# Fitting a nanobody to 5-carboxymethyl-2-hydroxymuconate isomerase, swap by swap

How does a binder cover a greasy patch when charged and polar groups lie right beside it? This site on 5-carboxymethyl-2-hydroxymuconate isomerase mixes leucine, proline and valine with glutamine, acids and arginines, spread over loops and helices. Burying hydrocarbon is usually favorable, but polar groups that lose their water need new partners.

Target sequence: MPNLTIFIQAEKMPPEANLAELTERCTRLCTDVLQAALDNVHVIYVAARQGRGHPAYAEIKFRLEPLRTPSVMDAFMARLDEAIKRHTGLTARIRCFGYPAPAIYARN

Starting nanobody: QLQLVESGGGLVQAGGSLRLSCTASGSTRAMGWFRQGPGKEREFVAVILVGISSTYYVDSVKGRFTISRDNAKNTLYLQMNSLKSEDTAVYYCAARSAPSETADYWGKGTRVTVSS

The two are predicted to dock like this:
């Protein structure tokens, strides 16, 4: 963690060059704002069929840490929204789900 | 292992000022202050994100407290102005280590007492 999944309506999926730039920006947000080690950052794009709401949905799962405060998370979400808009032209629904370390079971 | 050493606590009259310091033994990605008042849970006070120099505060200290950092000395500061009796607490330095580690580190704390 952090694991960032961005669901994008398939018909509005941006070109690969835009996704590469968005991935670089999201990676920097995770390392600079969420204070994540680079090797723990994962970004995945999923082509989706939109049923209702925004054409994109961004979900981040992260470990709760003392220095990942509500204010830090608000800043992360604002900058993620800006990055998604800049590189896709879309507004995404953004949700961040934090987990205490003992509740995370992991391999790889 | 990262070590954090706080200093600067003491007794001060309401309305007064104190400056807390915390020296880290190594590189950090973020540093912050937490406090625990008598009979209370530990609460967040302020954080600085070292790489981008962004700062965040709990609402109750905004405008009165300033967090800053001397990168060359790996030293975190908390300038506390206009102190109130509710600021009485043990203040703890916390840090997140360099990017290759995920552990958080805590100092032993420094006591601040604000007399009315």

Every structure and binding effect here was computed, and none was measured. Residues are numbered sequentially along each chain, not by an antibody scheme.

In the starting model, the binder's Phe34, Phe44, Val47 and Trp106 covered the target loop from Pro66 to Thr69, while its Tyr56 lay against the following helix. The target's Gln35 was surrounded by residues from the binding loops CDR1, CDR2 and CDR3. In each round, a script made one swap in the running best.

## Round 1: Arg96 to Tyr

The binder's Arg96, in CDR3, hydrogen-bonded to the backbone of target Gln35 and formed a salt bridge with target Glu65, though it also sat near the target's positive Arg63 and Arg68. With tyrosine there, predicted binding was far weaker, and arginine stayed. No reliable pose emerged. Tyrosine is neutral and stiff, and probably could not replace arginine's polar links.

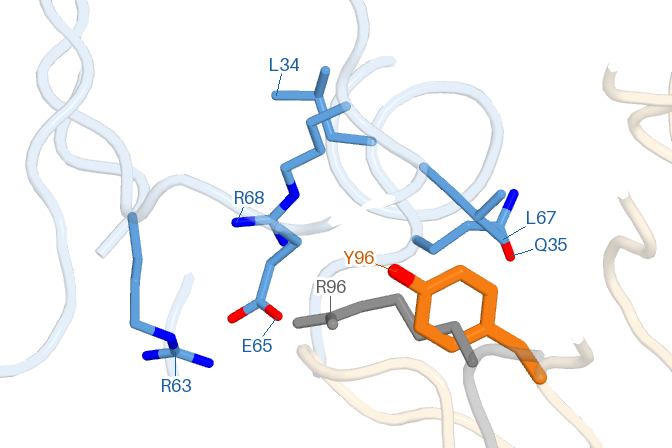
Arg96 (gray) to Tyr (orange), with target residues in blue, including Gln35, Arg63, Glu65 and Arg68. Dashes in these pictures mark polar contacts in a single prediction; the description keeps to bonds found in a majority of the models.

## Round 2: Thr102 to Asp

Further along CDR3, Thr102 only grazed the target's Asn40, Arg63 and Glu65. The swap to aspartate was predicted to boost binding and became part of the running best. Asp102 made a salt bridge with target Arg63, so the gain plausibly came from giving that positive charge a partner.

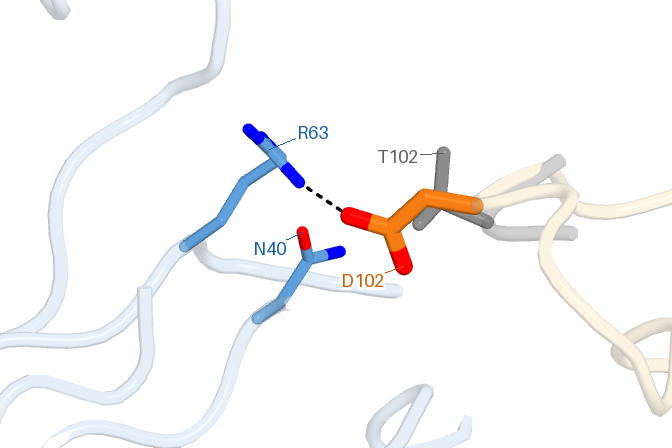
Thr102 to Asp, with the target's Asn40 and Arg63.

## Round 3: Gly51 to Ala

Gly51, in the binder's CDR2, had no lasting contact with the target. The modelled interface improved with alanine, which was carried forward. Its methyl group rested against target Asp32. That packing may explain the gain, although alanine could also have steadied the loop, since it allows fewer backbone shapes than glycine.

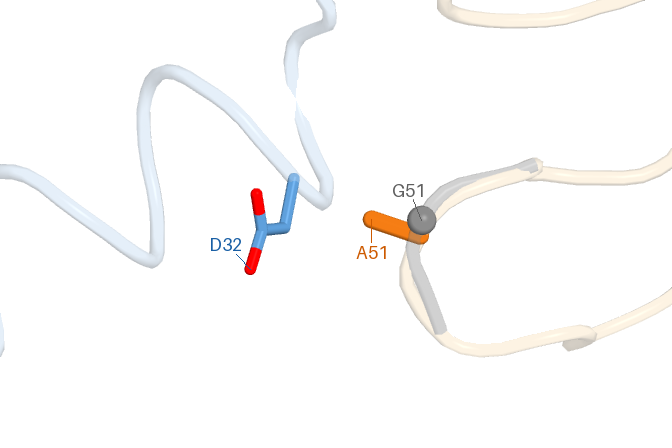
Gly51 to Ala, beside the target's Asp32.

## Round 4: Val47 to Phe

At the base of CDR2, the binder's Val47 sat against target Leu67. Phenylalanine was expected to reduce affinity sharply, so valine remained. The complex could not be placed with confidence. Both side chains are hydrophobic, which suggests that the ring was too large for the space.

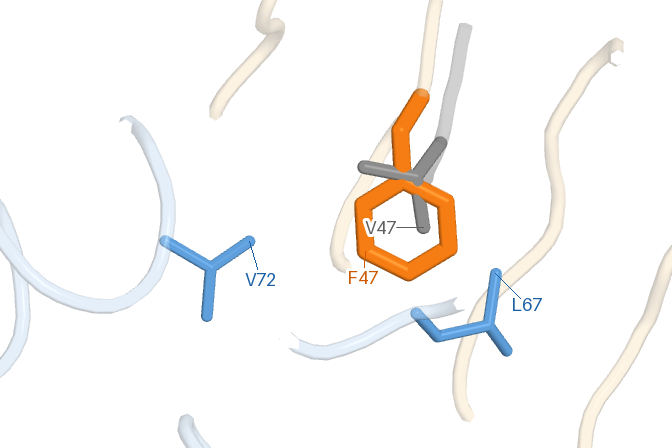
Val47 to Phe, with the target's Leu67 and Val72.

## Round 5: Arg29 to Thr

Arg29 in CDR1 lay along the target's Gln35 and Ala36 and hydrogen-bonded to the latter's backbone. Predicted binding was weaker with threonine, and the swap was dropped. Thr29 merely brushed Gln35. Elsewhere, the binder's Val47, Leu49 and Arg96 lost their packing against the target's Leu67, Gln35 and Glu65, respectively. Threonine was probably too short to hold this edge of the interface.

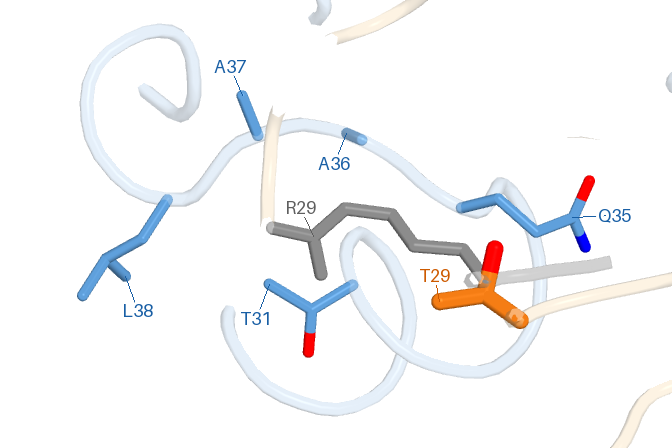
Arg29 to Thr, near the target's Gln35, Ala36 and Ala37.

## Round 6: Ala103 to Glu

The CDR3 residue Ala103 made no persistent target contact. When it became glutamate, the modelled interface deteriorated, so alanine was retained. Glu103 found no partner either, but the binder's Arg29 traded its hold on target Ala36 and its packing against target Gln35 for hydrogen bonds to Gln35 and the backbone of target Thr31. The effect may have been indirect, and the contacts do not establish its cause.

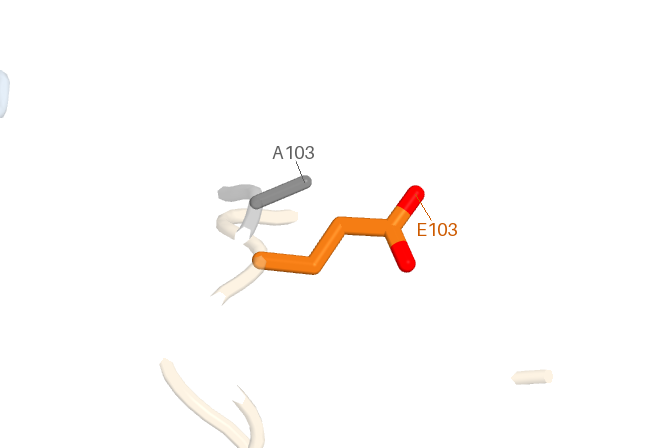
Ala103 to Glu, with no target residue close enough to draw.

## Round 7: Ala30 to Ile

The binder's Ala30, in CDR1, touched target Gln35. Isoleucine was predicted to diminish binding greatly and was not kept. It reached target Leu67 as well as Gln35, but the binder's Val47 lost Leu67, its Leu49 lost Gln35, and its Arg29 rearranged. The larger side chain apparently made its new contact at its neighbors' expense.

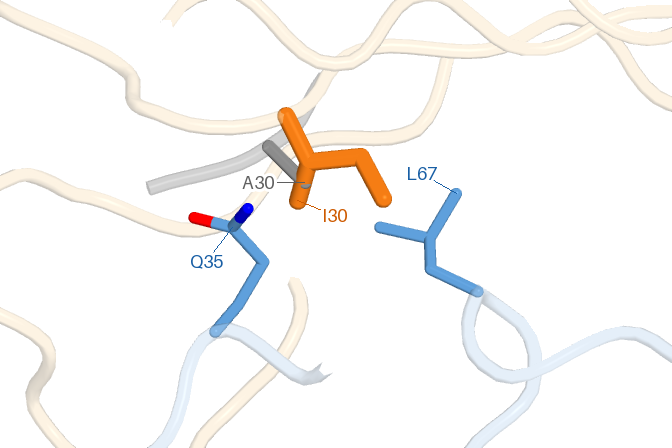
Ala30 to Ile, with the target's Gln35 and Leu67.

## Round 8: Asp102 to Ser

In the running best, Asp102 now hydrogen-bonded to target Asn40 besides pairing with target Arg63. Serine left predicted binding about the same, and aspartate stayed. Ser102 only skimmed the target's Gln35 and Ala37. Meanwhile, binder Ser54 gained a hydrogen bond to target Arg79, and binder Arg29 lost its bond to target Ala36. These shifts may have balanced out, but the tie suggests that the salt bridge was dispensable and that removing threonine contributed to the earlier gain.

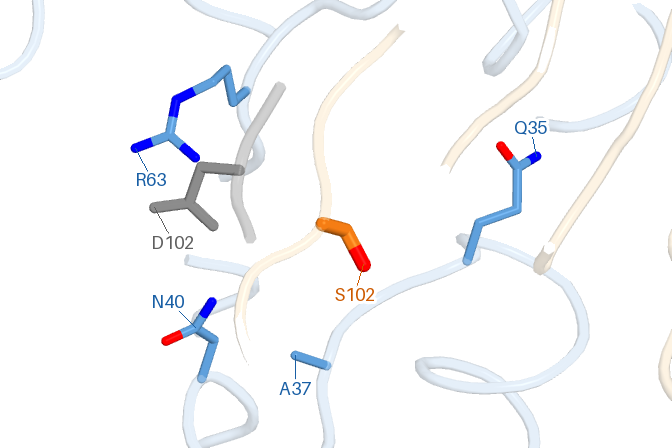
Asp102 to Ser, among the target's Gln35, Ala37, Asn40 and Arg63.

## Round 9: Ile52 to Leu

Ile52 in CDR2 made only glancing contact with the target's Asp32, Val33 and Arg79. Expected affinity was essentially unchanged with leucine, so the running best kept isoleucine. Leu52 did settle against Asp32, but this loosely engaged position seemed to accept either isomer.

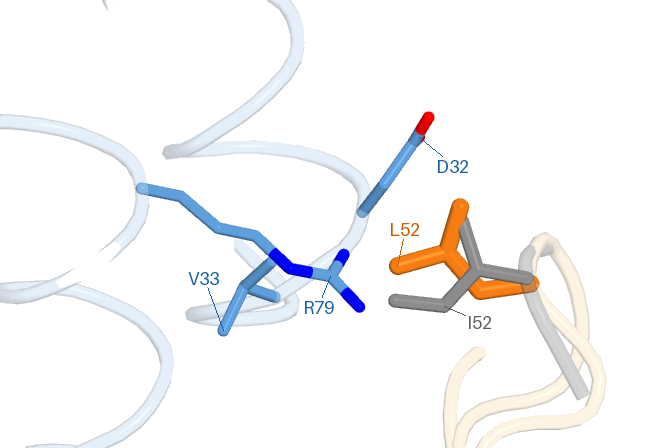
Ile52 to Leu, with the target's Asp32, Val33 and Arg79.

## Round 10: Pro99 to Gly

The binder's Pro99, in CDR3, lightly touched target Ala37. Predicted binding was stronger with glycine, which joined Asp102 and Ala51 in the running best. Gly99 touched Ala37 just as lightly, so the contacts do not explain the result. Perhaps removing proline's ring let the loop take a more comfortable shape.

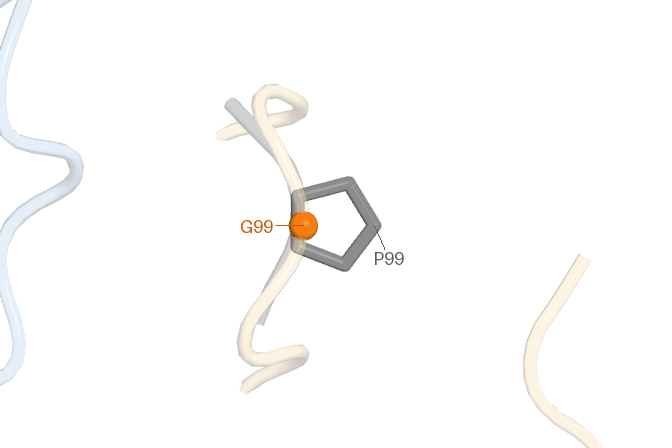
A close-up of the binder's Pro99 to Gly swap.

## Round 11: Ala30 to Met

The binder's Ala30, still against target Gln35, was next replaced by long, flexible methionine. The modelled interface deteriorated severely, and alanine remained. There was no dependable pose to inspect. Together with the isoleucine result, this pointed to a limit on size, whether or not the side chain was branched.

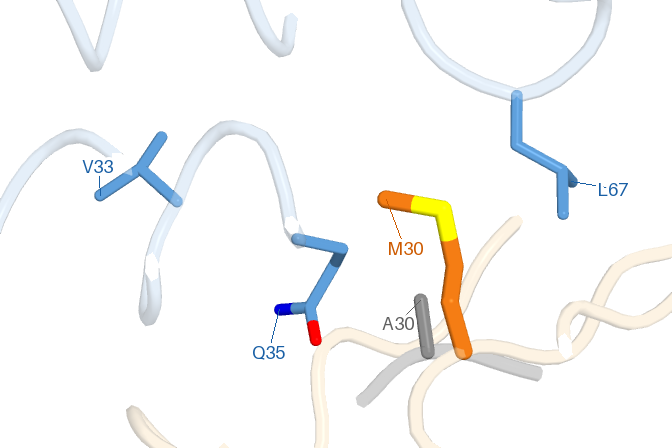
Ala30 to Met, near the target's Val33, Gln35 and Leu67.

## Round 12: Val47 to Trp

Tryptophan took the place of the binder's Val47, which packed against target Leu67. The swap was predicted to diminish binding drastically and was discarded. As with phenylalanine, no trustworthy pose resulted, consistent with a space too tight for an aromatic ring.

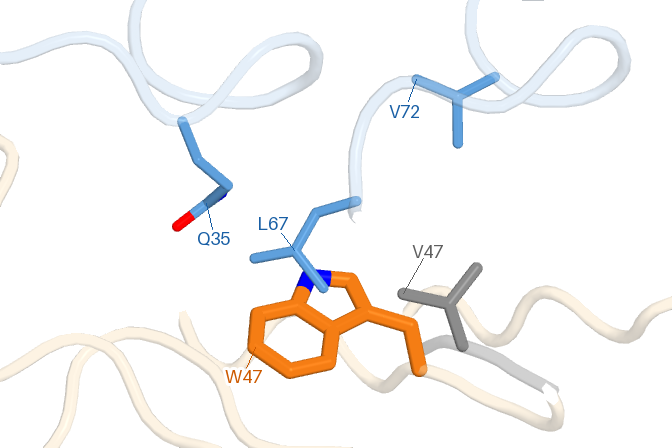
Val47 to Trp, with the target's Gln35, Leu67 and Val72.

## Round 13: Ala51 to Gly

This swap removed the methyl group with which the binder's Ala51 touched target Asp32. It was expected to reduce affinity, so alanine stayed. Gly51 again had no stable contact, and although binder Ile52 now packed against Asp32, that evidently did not compensate. The preference for alanine thus held with Gly99 in the binder too.

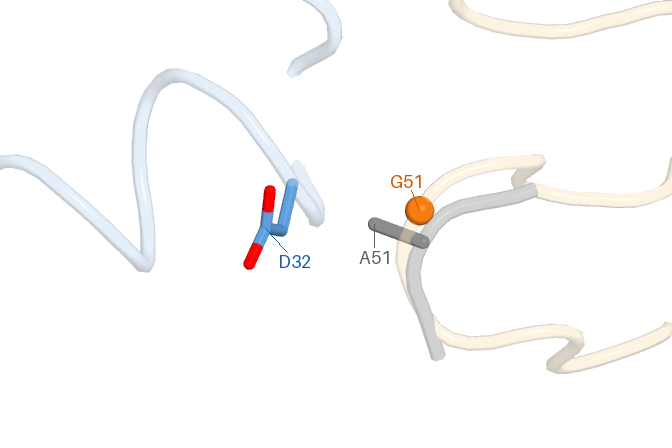
Ala51 to Gly, beside the target's Asp32.

## Round 14: Gly32 to Tyr

Gly32, on the binder strand following CDR1, scarcely reached target Leu67. With tyrosine, predicted binding was much weaker, and glycine was kept. Tyr32 packed against the target's Gln35 and Leu67, hydrogen-bonding to Gln35 and the Leu67 backbone, and further contacts appeared elsewhere. However, the binder's Phe34, Val47 and Leu49 came away from the target's Pro66, Leu67 and Gln35, respectively. The ring probably acted as a wedge in the existing packing.

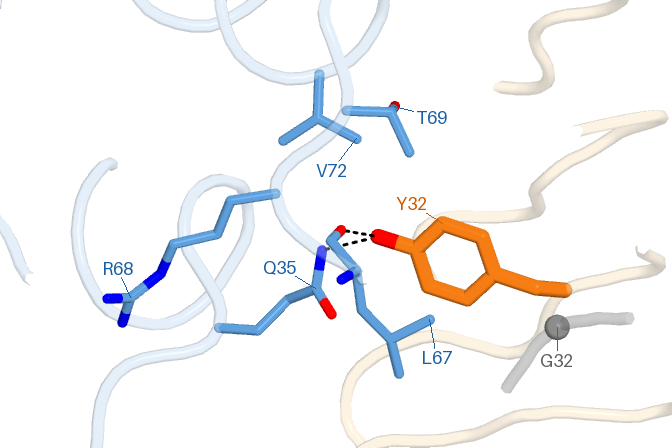
Gly32 to Tyr, among the target's Gln35, Leu67, Arg68, Thr69 and Val72.

## Round 15: Arg96 to Gln

The binder's Arg96 still linked the target's Gln35 backbone and Glu65 when it was swapped for glutamine. The modelled interface deteriorated badly, leaving the running best unchanged. No pose could be assigned confidently. Glutamine can donate hydrogen bonds but is shorter and uncharged, so polarity alone was apparently insufficient.

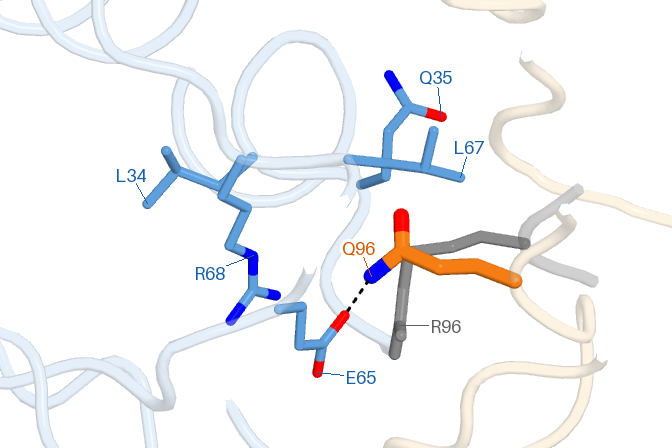
Arg96 to Gln, with the target's Gln35, Glu65 and Arg68.

## Round 16: Arg96 to Leu

Arg96 also packed against the target's Gln35 and Glu65, and here it became purely hydrophobic leucine. This was expected to reduce affinity steeply, and arginine was retained. The pose was again uncertain. With aromatic, polar and aliphatic replacements all faring poorly, arginine's combination of charge, reach and hydrogen bonding was the likely requirement.

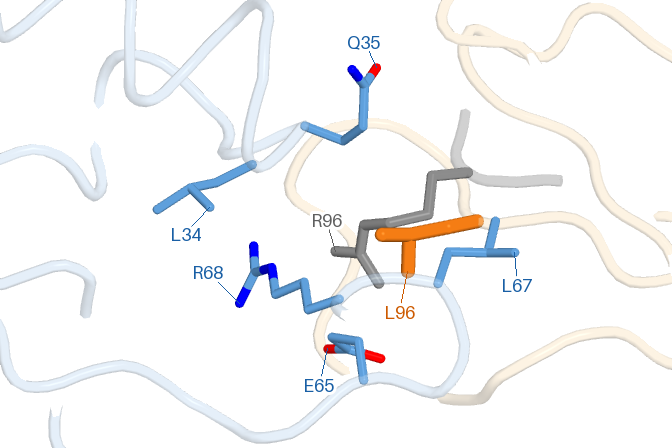
Arg96 to Leu, near the target's Gln35, Glu65 and Leu67.

## Round 17: Leu49 to Ile

In CDR2, Leu49 nestled against the target's Val33 and Gln35. Predicted binding was far weaker with its isomer isoleucine, so leucine stayed. Ile49 kept Gln35 but touched target Val72 instead of Val33. Branching closer to the backbone may have spoiled a snug fit, though the contact change was modest for so large an effect.

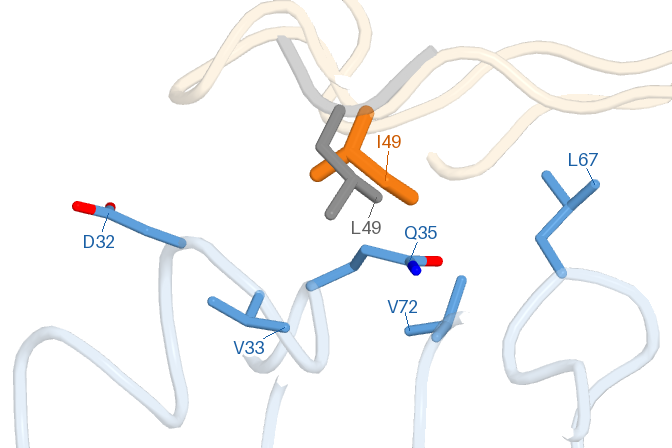
Leu49 to Ile, with the target's Val33, Gln35 and Val72.

## Round 18: Arg29 to Trp

Tryptophan replaced the binder's Arg29, which lay across the target's Gln35 and Ala36 and bonded to the Ala36 backbone. The swap was predicted to diminish binding heavily and was set aside. Trp29 covered the target's Gln35, Ala36 and Ala37, and binder Arg96 gained contact with target Leu67, but the bond to Ala36 was gone. Extra surface seemed a poor substitute for a long, flexible hydrogen-bond donor.

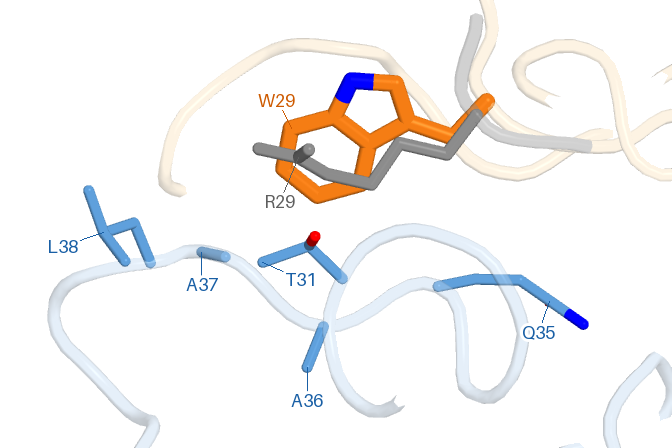
Arg29 to Trp, alongside the target's Gln35, Ala36 and Ala37.

## Round 19: Glu101 to Ser

Glu101 in CDR3 had no consistent partner on the target. Serine made no appreciable difference to predicted binding, and glutamate remained. Ser101 likewise made no lasting contact, suggesting that neither side chain contributed much to the interface.

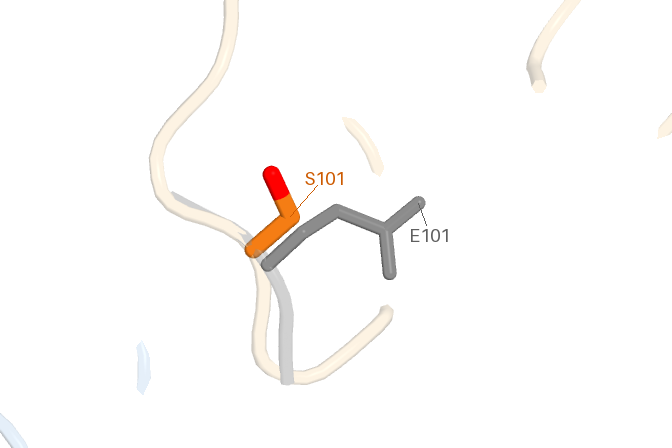
Glu101 to Ser, with no target residue near enough to show.

## The final design

The overall best design carried Thr102 to Asp, Gly51 to Ala and Pro99 to Gly. Its predicted binding was far stronger than the starting nanobody's, and its interface was modelled with confidence.

Final sequence: QLQLVESGGGLVQAGGSLRLSCTASGSTRAMGWFRQGPGKEREFVAVILVAISSTYYVDSVKGRFTISRDNAKNTLYLQMNSLKSEDTAVYYCAARSAGSEDADYWGKGTRVTVSS

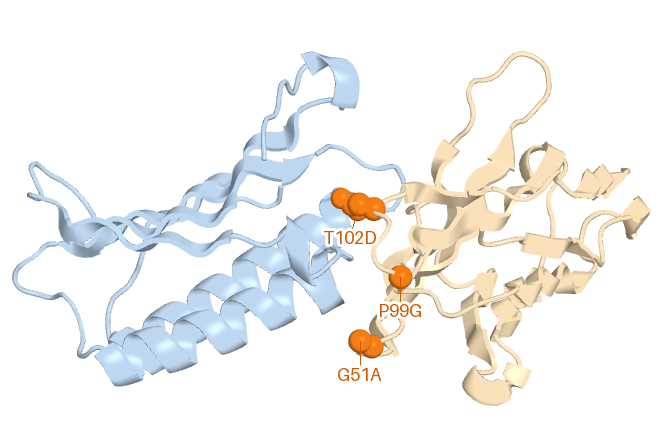
The whole final complex, with the target pale blue, the binder pale orange and the side chains that differ from the start as orange spheres.

## What this target wants from a binder

The predictions favored long, positive hydrogen-bond donors at binder positions 96 and 29. Arg96 engaged the target's Glu65 and Gln35 backbone, while Arg29 reached its Ala36 backbone. Nearby, they favored a close fit: the binder's small Ala30 and Gly32, compact Val47 against target Leu67, and Leu49 against the target's Val33 and Gln35. The binder's aromatic Phe34, Phe44, Tyr56 and Trp106 supplied further packing, although they were never varied.

The predicted gains came from small side chains around this core: alanine at binder position 51 against target Asp32, glycine at 99, and aspartate at 102 facing the target's Arg63 and Asn40, where serine did about as well. Binder positions 52 and 101 tolerated the swaps tried.

The models argued against replacing either arginine, adding bulk at binder positions 30, 32 or 47, moving the branch at 49, or placing glutamate at 103. On this surface, they favored modest changes that preserved the packing around the target's Gln35 and Leu67.